The target is a UspA domain-containing protein from Pseudomonadota.

Target sequence: MYKNILVAVDESNTSTLALNEAITYCKEHANTSLRIVHVGNEFFINWDGAPVYPEETEHSFKNAQLALLQNIELKLHEAQIANYETRLIETKPGTRVAEKIVEEASNWPANLIVLGTHGRQGFHHFLLGSVAEGVIRIAPMPVLLVRGK

Starting binder sequence: RSAQKLLLEVPKLAYERKEELEEKGEEVDFDEIIDKVFEGEGGEIFEEFANHPKIKEIFKNLTEGEIYDYWSDFTSDMLKLSKKQFKKVLELNQ

Predicted structure:
């Protein structure tokens, strides 16, 4: 019986399926809590000593990350899930996304991590995306991978 | 050439493909655009990017697949920009 369920989300279809699976579990099991996490890249890049893109472009990308979580909150409200929290985790380039997911799960703590088998882009030659592969390698708690049809 | 300029080379190719599809009135699927660019010229550019000394330093703990994911996500974000916005990005990095 899982009580603290962490769902890692992005803009991918398999991420949406993973969230739906967690919602279904929470509707069928009392006294469960969801934590919805998106690990996003910081958009400030200045490897040549100057920013890659204008500041207003950076702001628009950050707003899109927040909108992702806001849309998820609407979905949770429509599903009548009251016991949840959403978190945006910003990372620098070169940060391993799977480590941030597992770190958040460990610190809460989570009894279960739920995520899709592929992220937004996924490497085409693999059955399992790099984030999902990383999470199952290092997570100290059970992981539920949700794939599409 | 610098790591930052290499980062933008694949987005240039992808954005050109996006514009071609829009001119034809065809559906624009960013994942398909990025896949096709990688299968073409983008593959060699990505290899140069992933092996660049600066990139190896920044991403030293990441696998090639994780570096590809970063590059793909960045490219996808560039494809979300309007033509005017994307041109400003290119001009800033000349």
């Amino acid at each position: 019986m899982y009580k603290n369920i962490l769902v890692a989300v992005d803009e991918s279809n398999t991420s949406t399926l993973a969230l739906n699976e967690a919602i279904t579990y929470c509707k069928e099991h009392a006294n469960t809590s969801l934590r919805i996490v998106h690990v996003g890249n910081e958009f400030f890049i200045n490897w040549d000593g100057a920013p890659v893109y204008p500041e207003e472009t950076e702001h628009s990308f950050k707003n899109a990350q927040l909108a992702l979580l806001q849309n998820i909150e609407l979905k949770l409200h429509e599903a009548q899930i009251a016991n949840y929290e959403t978190r945006l985790i910003e990372t620098k380039p070169g940060t391993r996304v799977a480590e941030k997911i597992v770190e958040e799960a460990s610190n809460w703590p989570a009894n279960l991590i739920v995520l899709g088998t592929h992220g937004r882009q996924g490497f085409h030659h693999f059955l399992l995306g790099s984030v999902a592969e990383g999470v199952i390698r290092i997570a100290p708690m059970p992981v539920l991978l949700v794939r599409g049809k | 050439r610098s790591a930052q300029k290499l980062l933008l080379e694949v987005p240039k190719l992808a954005y050109e493909r996006k514009e071609e599809l829009e001119e034809k009135g065809e559906e624009v699927d960013f994942d398909e655009i990025i896949d096709k660019v990688f299968e073409g010229e983008g593959g060699e550019i990505f290899e140069e990017f992933a092996n660049h000394p600066k990139i190896k330093e920044i991403f030293k703990n990441l696998t090639e697949g994780e570096i590809y994911d970063y590059w793909s996500d960045f490219t996808s974000d560039m494809l979300k920009l309007s033509k005017k916005q994307f041109k400003k990005v290119l001009e800033l990095n000349q």

None of these binders has been made or tested; all structures and binding effects are predictions.

Asp77Leu replaces a residue in binder helix 4 that lies against target Phe43 and Phe61 and forms a salt bridge with target Arg120. Compared with the parent (the best design so far), it produces tighter predicted binding and is carried forward. Leucine keeps the aromatic contacts, while binder Asp31 now pairs with target Arg120. Removing a charge from beside these rings probably outweighs the lost bridge.

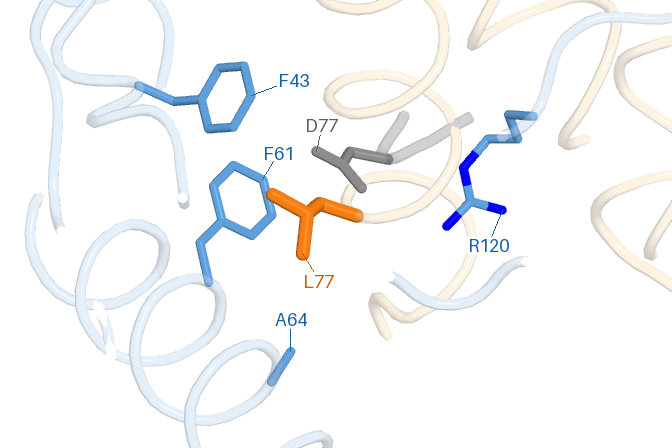
Asp77Leu near target Phe43, Phe61 and Arg120, with the old side chain gray, the new one orange and target residues blue. Each close-up shows one of several predicted models, with close polar atoms joined by dashes; the text goes by what most predictions agree on, which may be fewer bonds.

Phe49Leu+Tyr70Trp+Ser76Pro+Leu77Gln alters helices 2 and 4. In the parent, Phe49 touches target Trp47, Tyr70 meets target Asn41, Phe43 and Pro93, Ser76 hydrogen-bonds to target Arg120, and Leu77 covers target Phe43 and Phe61. The combination seems unfavorable to predicted binding. Leu49 loses contact, Trp70 trades target Pro93 for Ile45, Pro76 loses the hydrogen bond, and Gln77 puts an amide against the rings. Proline may also distort the helix.

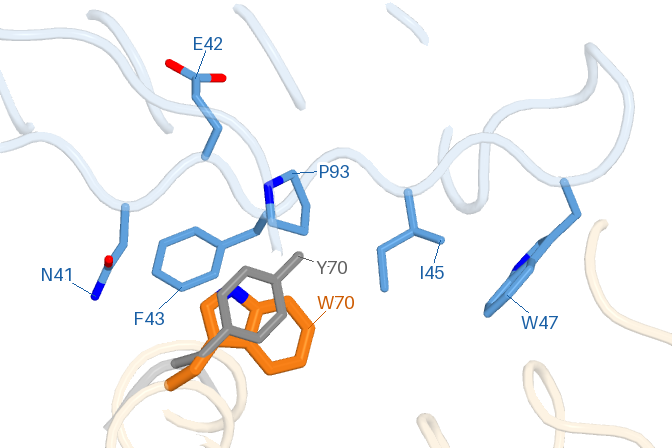
Tyr70Trp with target Asn41, Phe43, Ile45 and Pro93.

Lys54Trp+Phe59Gln+Asp69Gln+Leu77Ile changes residues that contact, respectively, target Trp47, Pro93 and Gly94, Ser130, and Phe43 and Phe61. This binder is a much weaker predicted hit than the parent. No reliable bound arrangement emerges, so contacts cannot identify which substitution is responsible.

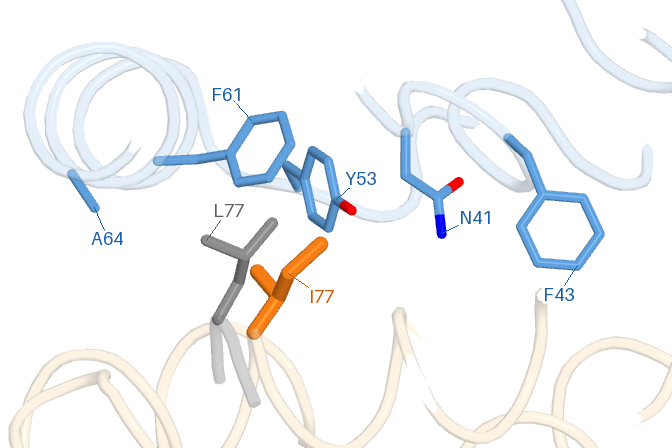
Leu77Ile with target Phe43, Tyr53 and Phe61.

Glu39Lys+Gln85Glu involves a helix 2 residue that grazes target Phe123 and His124, and a helix 5 residue hydrogen-bonded to target Ser60. All told, the variant is predicted to bind more strongly, and it becomes the parent. Lys39 makes no lasting contact, Glu85 keeps the hydrogen bond, and binder Lys88 gains a salt bridge with target Glu56. That bridge may contribute, but neither substitution can be credited alone.

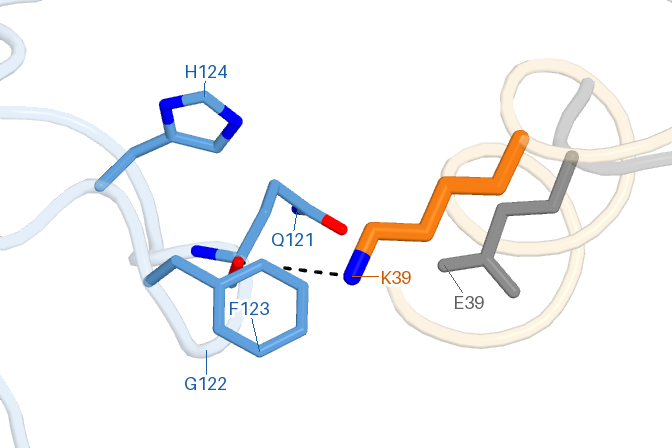
Glu39Lys with target Phe123 and His124.

Ile58Leu+Tyr70Asn changes a helix 3 residue resting on target Trp47 and Pro93, along with the tyrosine that meets target Asn41, Phe43 and Pro93. Binding is expected to be far weaker than the parent's. The binder shifts on the target, with Leu58 retaining only target Trp47 and Asn70 only target Phe43. Losing the large ring and the packing around target Pro93 plausibly unseats it.

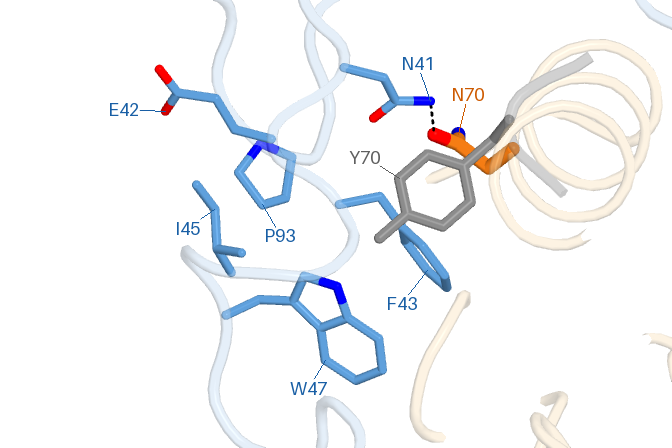
Tyr70Asn with target Asn41, Phe43 and Pro93.

Asp31Glu+Phe59Arg lengthens a helix 2 acid at the edge of target Glu11 and Ser12 and replaces a loop residue lying on target Pro93 and Gly94. The effect is to lower predicted affinity. Glu31 settles against target Ser12, while Arg59 keeps target Pro93 but loses Gly94. A flexible, charged chain may cover this small nonpolar surface less well than a flat ring.

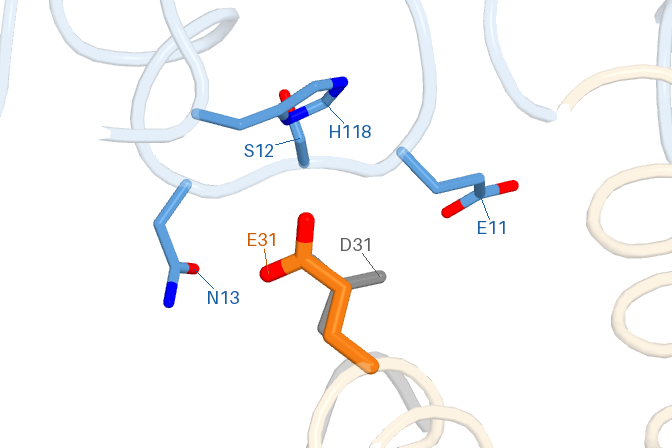
Asp31Glu with target Glu11, Ser12 and Asn13.

Met78Phe+Leu81Tyr enlarges residues in helix 4 and the following loop; both touch target Phe61, and Leu81 also touches target Thr57. Relative to the parent, the pair produces much looser predicted binding. Both rings keep these contacts and Tyr81 adds target Ser60, but binder Gln4 loses hydrogen bonds to the backbone of target Trp47 and Asp48. Extra bulk here may disturb the fit elsewhere.

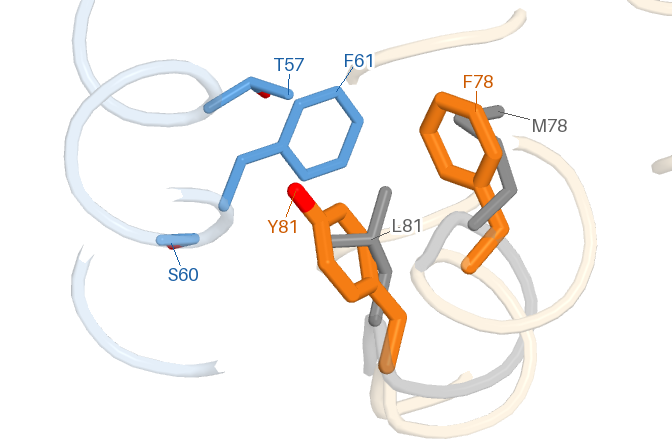
Leu81Tyr and Met78Phe with target Thr57, Ser60 and Phe61.

Leu7Phe+Ile55Asp+Phe74Thr+Leu77Lys replaces hydrophobic residues in helices 1, 3 and 4. Leu7 contacts target Ile45 and Trp47, Ile55 target Trp47, Phe74 target Phe43, Tyr53 and Phe61, and Leu77 target Phe43 and Phe61. The set appears unfavorable to modelled binding. Phe7 exchanges target Ile45 for Pro51, Asp55 disengages, Thr74 only brushes target Tyr53, and Lys77 trades target Phe43 for Gln65. Reduced cover of the target's aromatic residues is a likely cause.

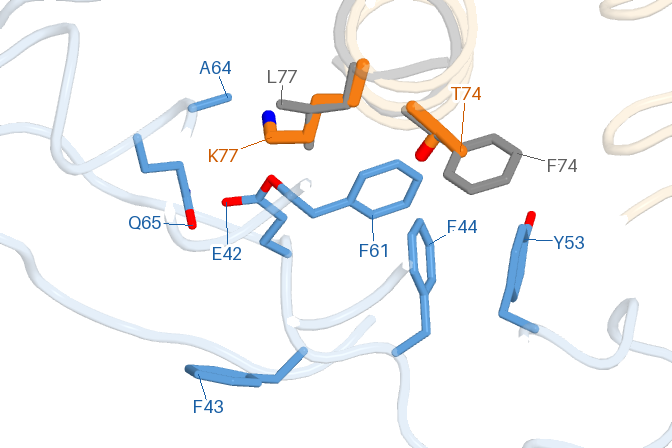
Leu77Lys and Phe74Thr with target Phe43, Tyr53, Phe61 and Gln65.

Glu66Met+Met78Ile alters helix 4, where Glu66 forms a salt bridge with target Arg96 and a backbone hydrogen bond to target Ser130, and Met78 touches target Phe61. The result is a weaker predicted hit than the parent. Met66 lies against the same partners without either polar interaction, and Ile78 still reaches target Phe61. The lost charge pair may matter, as may the branched shape of isoleucine.

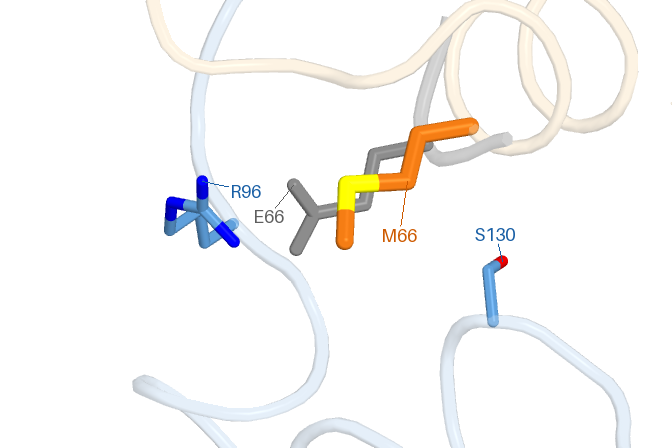
Glu66Met with target Arg96 and Ser130.

Phe59Trp enlarges the loop residue that sits on target Pro93 and Gly94. On balance, the variant binds more weakly in the prediction. Tryptophan keeps target Pro93 but loses Gly94, as arginine did. This suggests that the site depends on the size and shape of phenylalanine, and that aromatic character alone is insufficient.

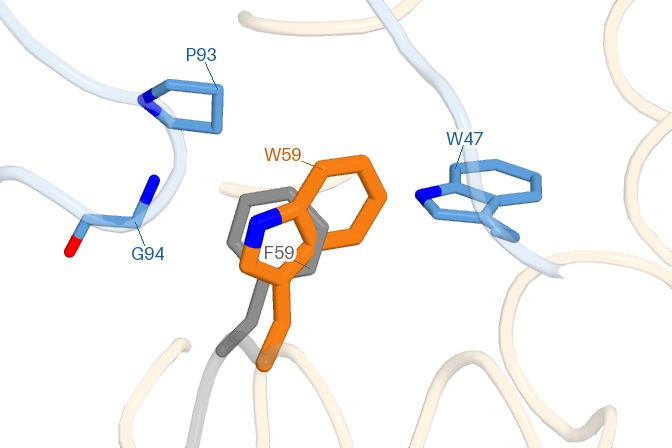
Phe59Trp with target Trp47, Pro93 and Gly94.

Gln4Tyr+Tyr70Ile changes a helix 1 glutamine that hydrogen-bonds to the backbone of target Trp47, Asp48 and Ala50, together with the tyrosine against target Asn41, Phe43 and Pro93. Expected binding is far weaker than the parent's. Of those hydrogen bonds, Tyr4 keeps only the one to target Trp47, and Ile70 swaps its former partners for target Phe44. Both losses could contribute: tyrosine lacks the amide's paired donor and acceptor, and isoleucine lacks the ring's reach.

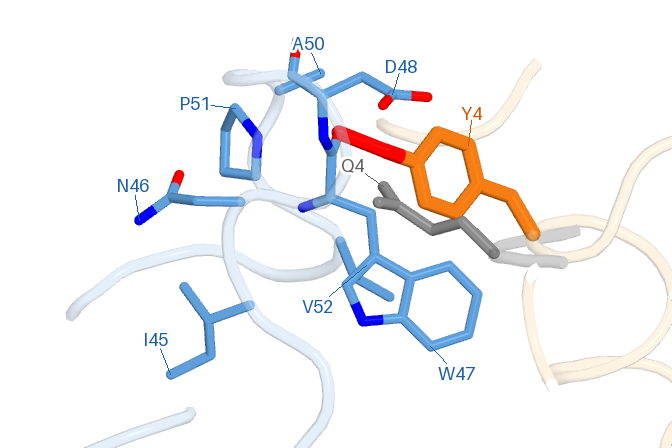
Gln4Tyr with target Trp47, Asp48, Ala50 and Val52.

Leu77His puts a polar ring in place of the leucine on target Phe43 and Phe61. It leaves predicted affinity about unchanged, and the parent is retained. Histidine keeps these contacts and adds target Gln65, while binder Phe74 and Met78 lose target Phe61. Gains and losses may cancel; the position appears to tolerate some polarity in a largely uncharged side chain.

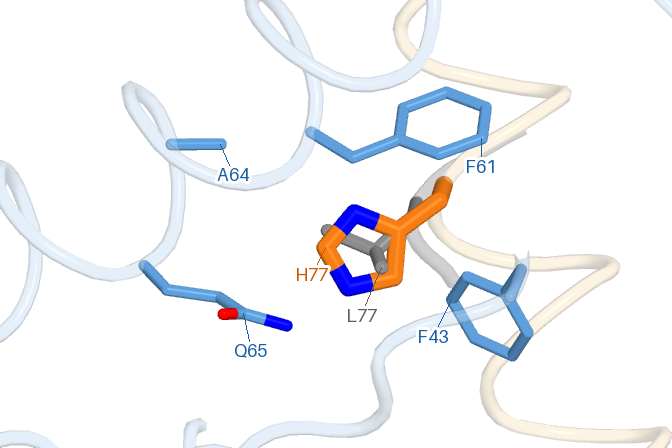
Leu77His with target Phe43, Phe61 and Gln65.

Glu32Asp+Lys39Glu+Asp69Tyr+Ser76Val changes residues with little hold on the target. Glu32 and Lys39 in helix 2 make no stable contact; in helix 4, Asp69 skims target Ser130 and Val131, and Ser76 skims target Glu11. Against the parent, the set produces tighter predicted binding and is carried forward, restoring the original Glu39.

Tyr69 now hydrogen-bonds to target Asp10 and covers target Val97 and Val131, while Val76 lies against target Glu11 and Arg120. Asp32 and Glu39 remain out of contact, although binder Asp31 and Asp35 gain hydrogen bonds to target Asn13 and the Gln121 backbone, respectively. The helix 4 substitutions are the likelier contributors, though none is isolated. Tyrosine offers a ring for the valines and a hydroxyl for the acid.

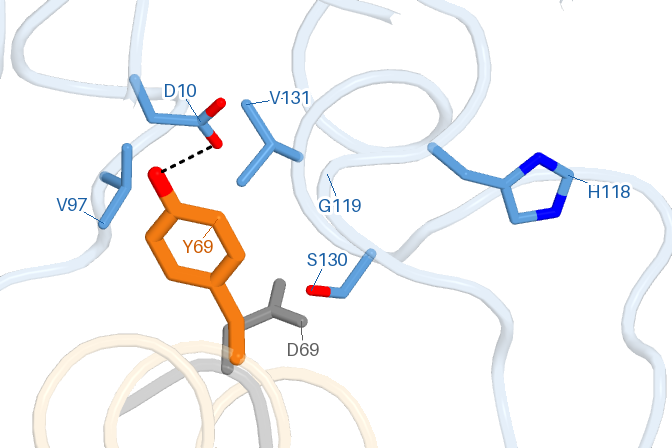
Asp69Tyr with target Asp10, Val97, Ser130 and Val131.

Leu62Glu+Tyr69Glu+Tyr70Gln+Leu77Phe replaces the loop leucine on target Gly94, the helix 4 leucine on target Phe61, and both tyrosines between them. Tyr69 meets target Asp10, Val97 and Val131; Tyr70 now spans target Asn41, Phe43, Phe44, Thr95 and Val97. The combination seems strongly unfavorable to predicted binding. Glu62 and Glu69 gain hydrogen bonds to the target backbone and Phe77 adds target Thr57 and Ser60, but Glu69 loses the tyrosine's packing and Gln70 keeps only target Asn41. The new contacts probably cannot replace the buried rings.

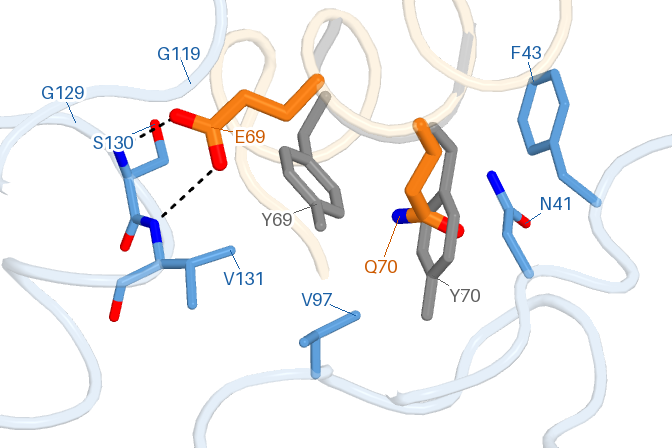
Tyr70Gln and Tyr69Glu with target Asn41, Phe43, Val97, Ser130 and Val131.

Asp31Tyr+Asn93Met removes polar groups from helices 2 and 5. Asp31 hydrogen-bonds to target Asn13 and pairs with target Arg120, while Asn93 hydrogen-bonds to the backbone of target Val52. The variant is a much weaker predicted hit than the parent. Tyr31 rests on target Glu11, Ser12 and Arg120, and Met93 on target Tyr53, without the former bonds. Packing alone appears a poor replacement for these polar interactions.

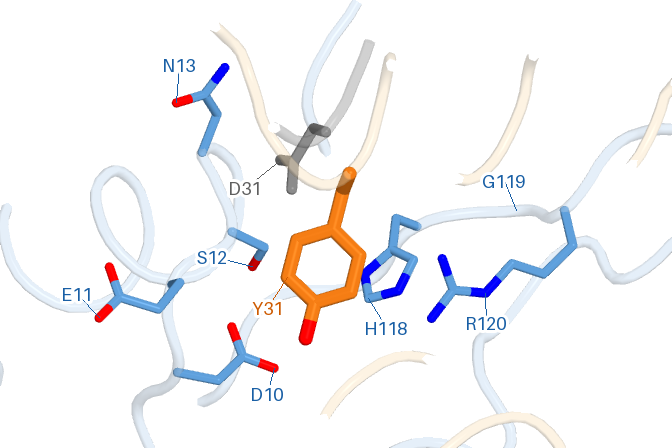
Asp31Tyr with target Glu11, Ser12, Asn13 and Arg120.

Phe46His+Leu77Lys+Met78Gln+Val89Ile changes a helix 2 residue on target Phe123, the helix 4 pair on target Phe61, and a helix 5 residue on target Tyr53 and Thr57. Overall, it is computed to bind far more weakly. His46 loses contact and Gln78 scarcely reaches the target, while Lys77 and Ile89 keep their partners. Greater polarity beside target Phe61 and Phe123 is the likely cost.

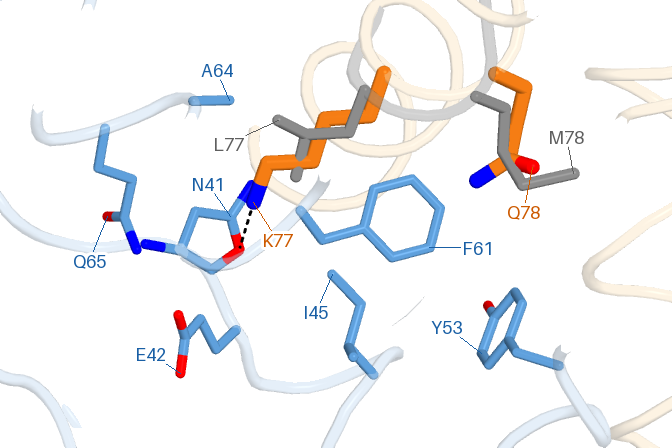
Leu77Lys and Met78Gln with target Tyr53, Phe61 and Gln65.

Glu47Asp+Ile55Lys+Leu62Phe+Met78Phe alters residues that touch target Phe123, Trp47, Gly94 and Phe61, respectively. Binding is expected to be weaker than the parent's. Asp47 switches to a hydrogen bond with target His124 and Phe62 adds target Arg96, but Lys55 leaves target Trp47 and Phe78 only grazes target Phe61. The lost hydrophobic packing may outweigh the additions.

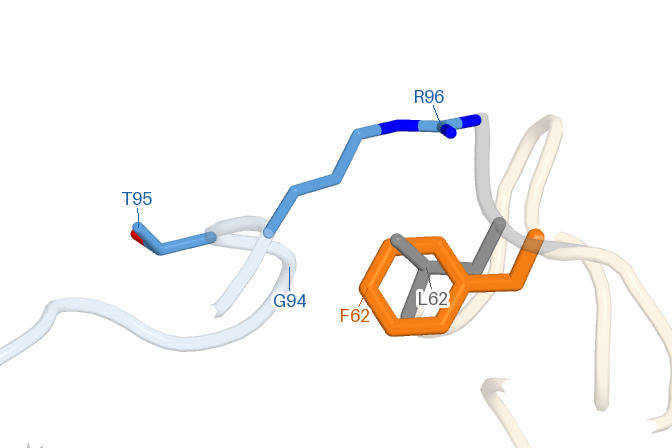
Leu62Phe with target Gly94, Thr95 and Arg96.

Phe74Glu replaces the helix 4 ring that sits among target Phe44, Tyr53 and Phe61. The substitution lowers predicted affinity sharply. The complex no longer has a dependable modelled arrangement, so new contacts cannot be assigned. Stripping the ring from an aromatic cluster and introducing a charge there is the probable reason.

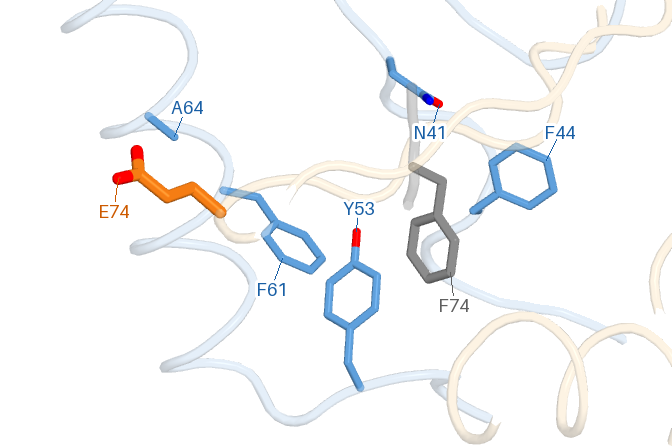
Phe74Glu laid onto the parent's pose, with target Phe44, Tyr53 and Phe61.

The best design is Glu32Asp+Asp69Tyr+Ser76Val+Asp77Leu+Gln85Glu relative to the start. It is predicted to bind far better than the starting binder, and its interface is modelled with confidence.

Final binder sequence: RSAQKLLLEVPKLAYERKEELEEKGEEVDFDDIIDKVFEGEGGEIFEEFANHPKIKEIFKNLTEGEIYYYWSDFTVLMLKLSKKEFKKVLELNQ

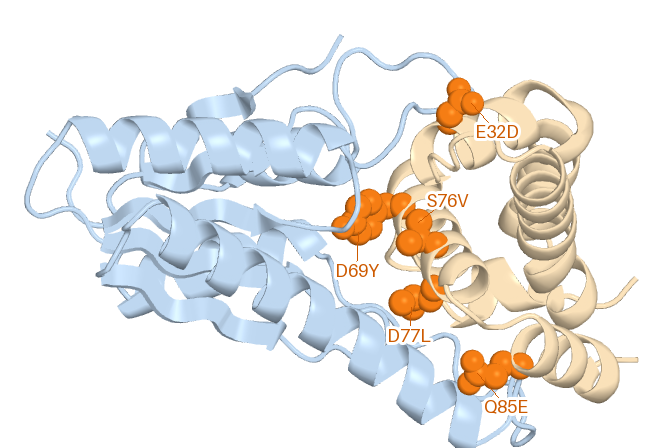
The final complex, with the target pale blue, the binder pale orange and side chains that differ from the start as orange spheres.

The predictions favor an aromatic and hydrophobic face on binder helix 4. Phe74 fills the cluster of target Phe44, Tyr53 and Phe61, supported by binder Leu77, Met78 and Leu81. Position 77 prefers leucine to aspartate and tolerates histidine. Tyr69 and Tyr70 combine packing around target Val97 with hydrogen bonds, and Val76 covers target Glu11 and Arg120. Outside this helix, the favored binder residues are phenylalanine at 59, hydrophobic Leu7 and Ile55 against target Trp47, and Phe46 against target Phe123.

Around this core, the models favor matched polar groups: binder Asp31 with target Asn13 and Arg120, binder Glu66 with target Arg96, binder Glu85 with target Ser60, binder Lys88 with target Glu56, and binder Asn93 with the target Val52 backbone. They disfavor acids at binder positions 74 and 77 and tryptophan at 59. On the less direct evidence of combined substitutions, they also disfavor replacing binder Tyr70, placing a charge at 55, enlarging 78 and 81, and trading hydrogen bonds or salt bridges for bulk.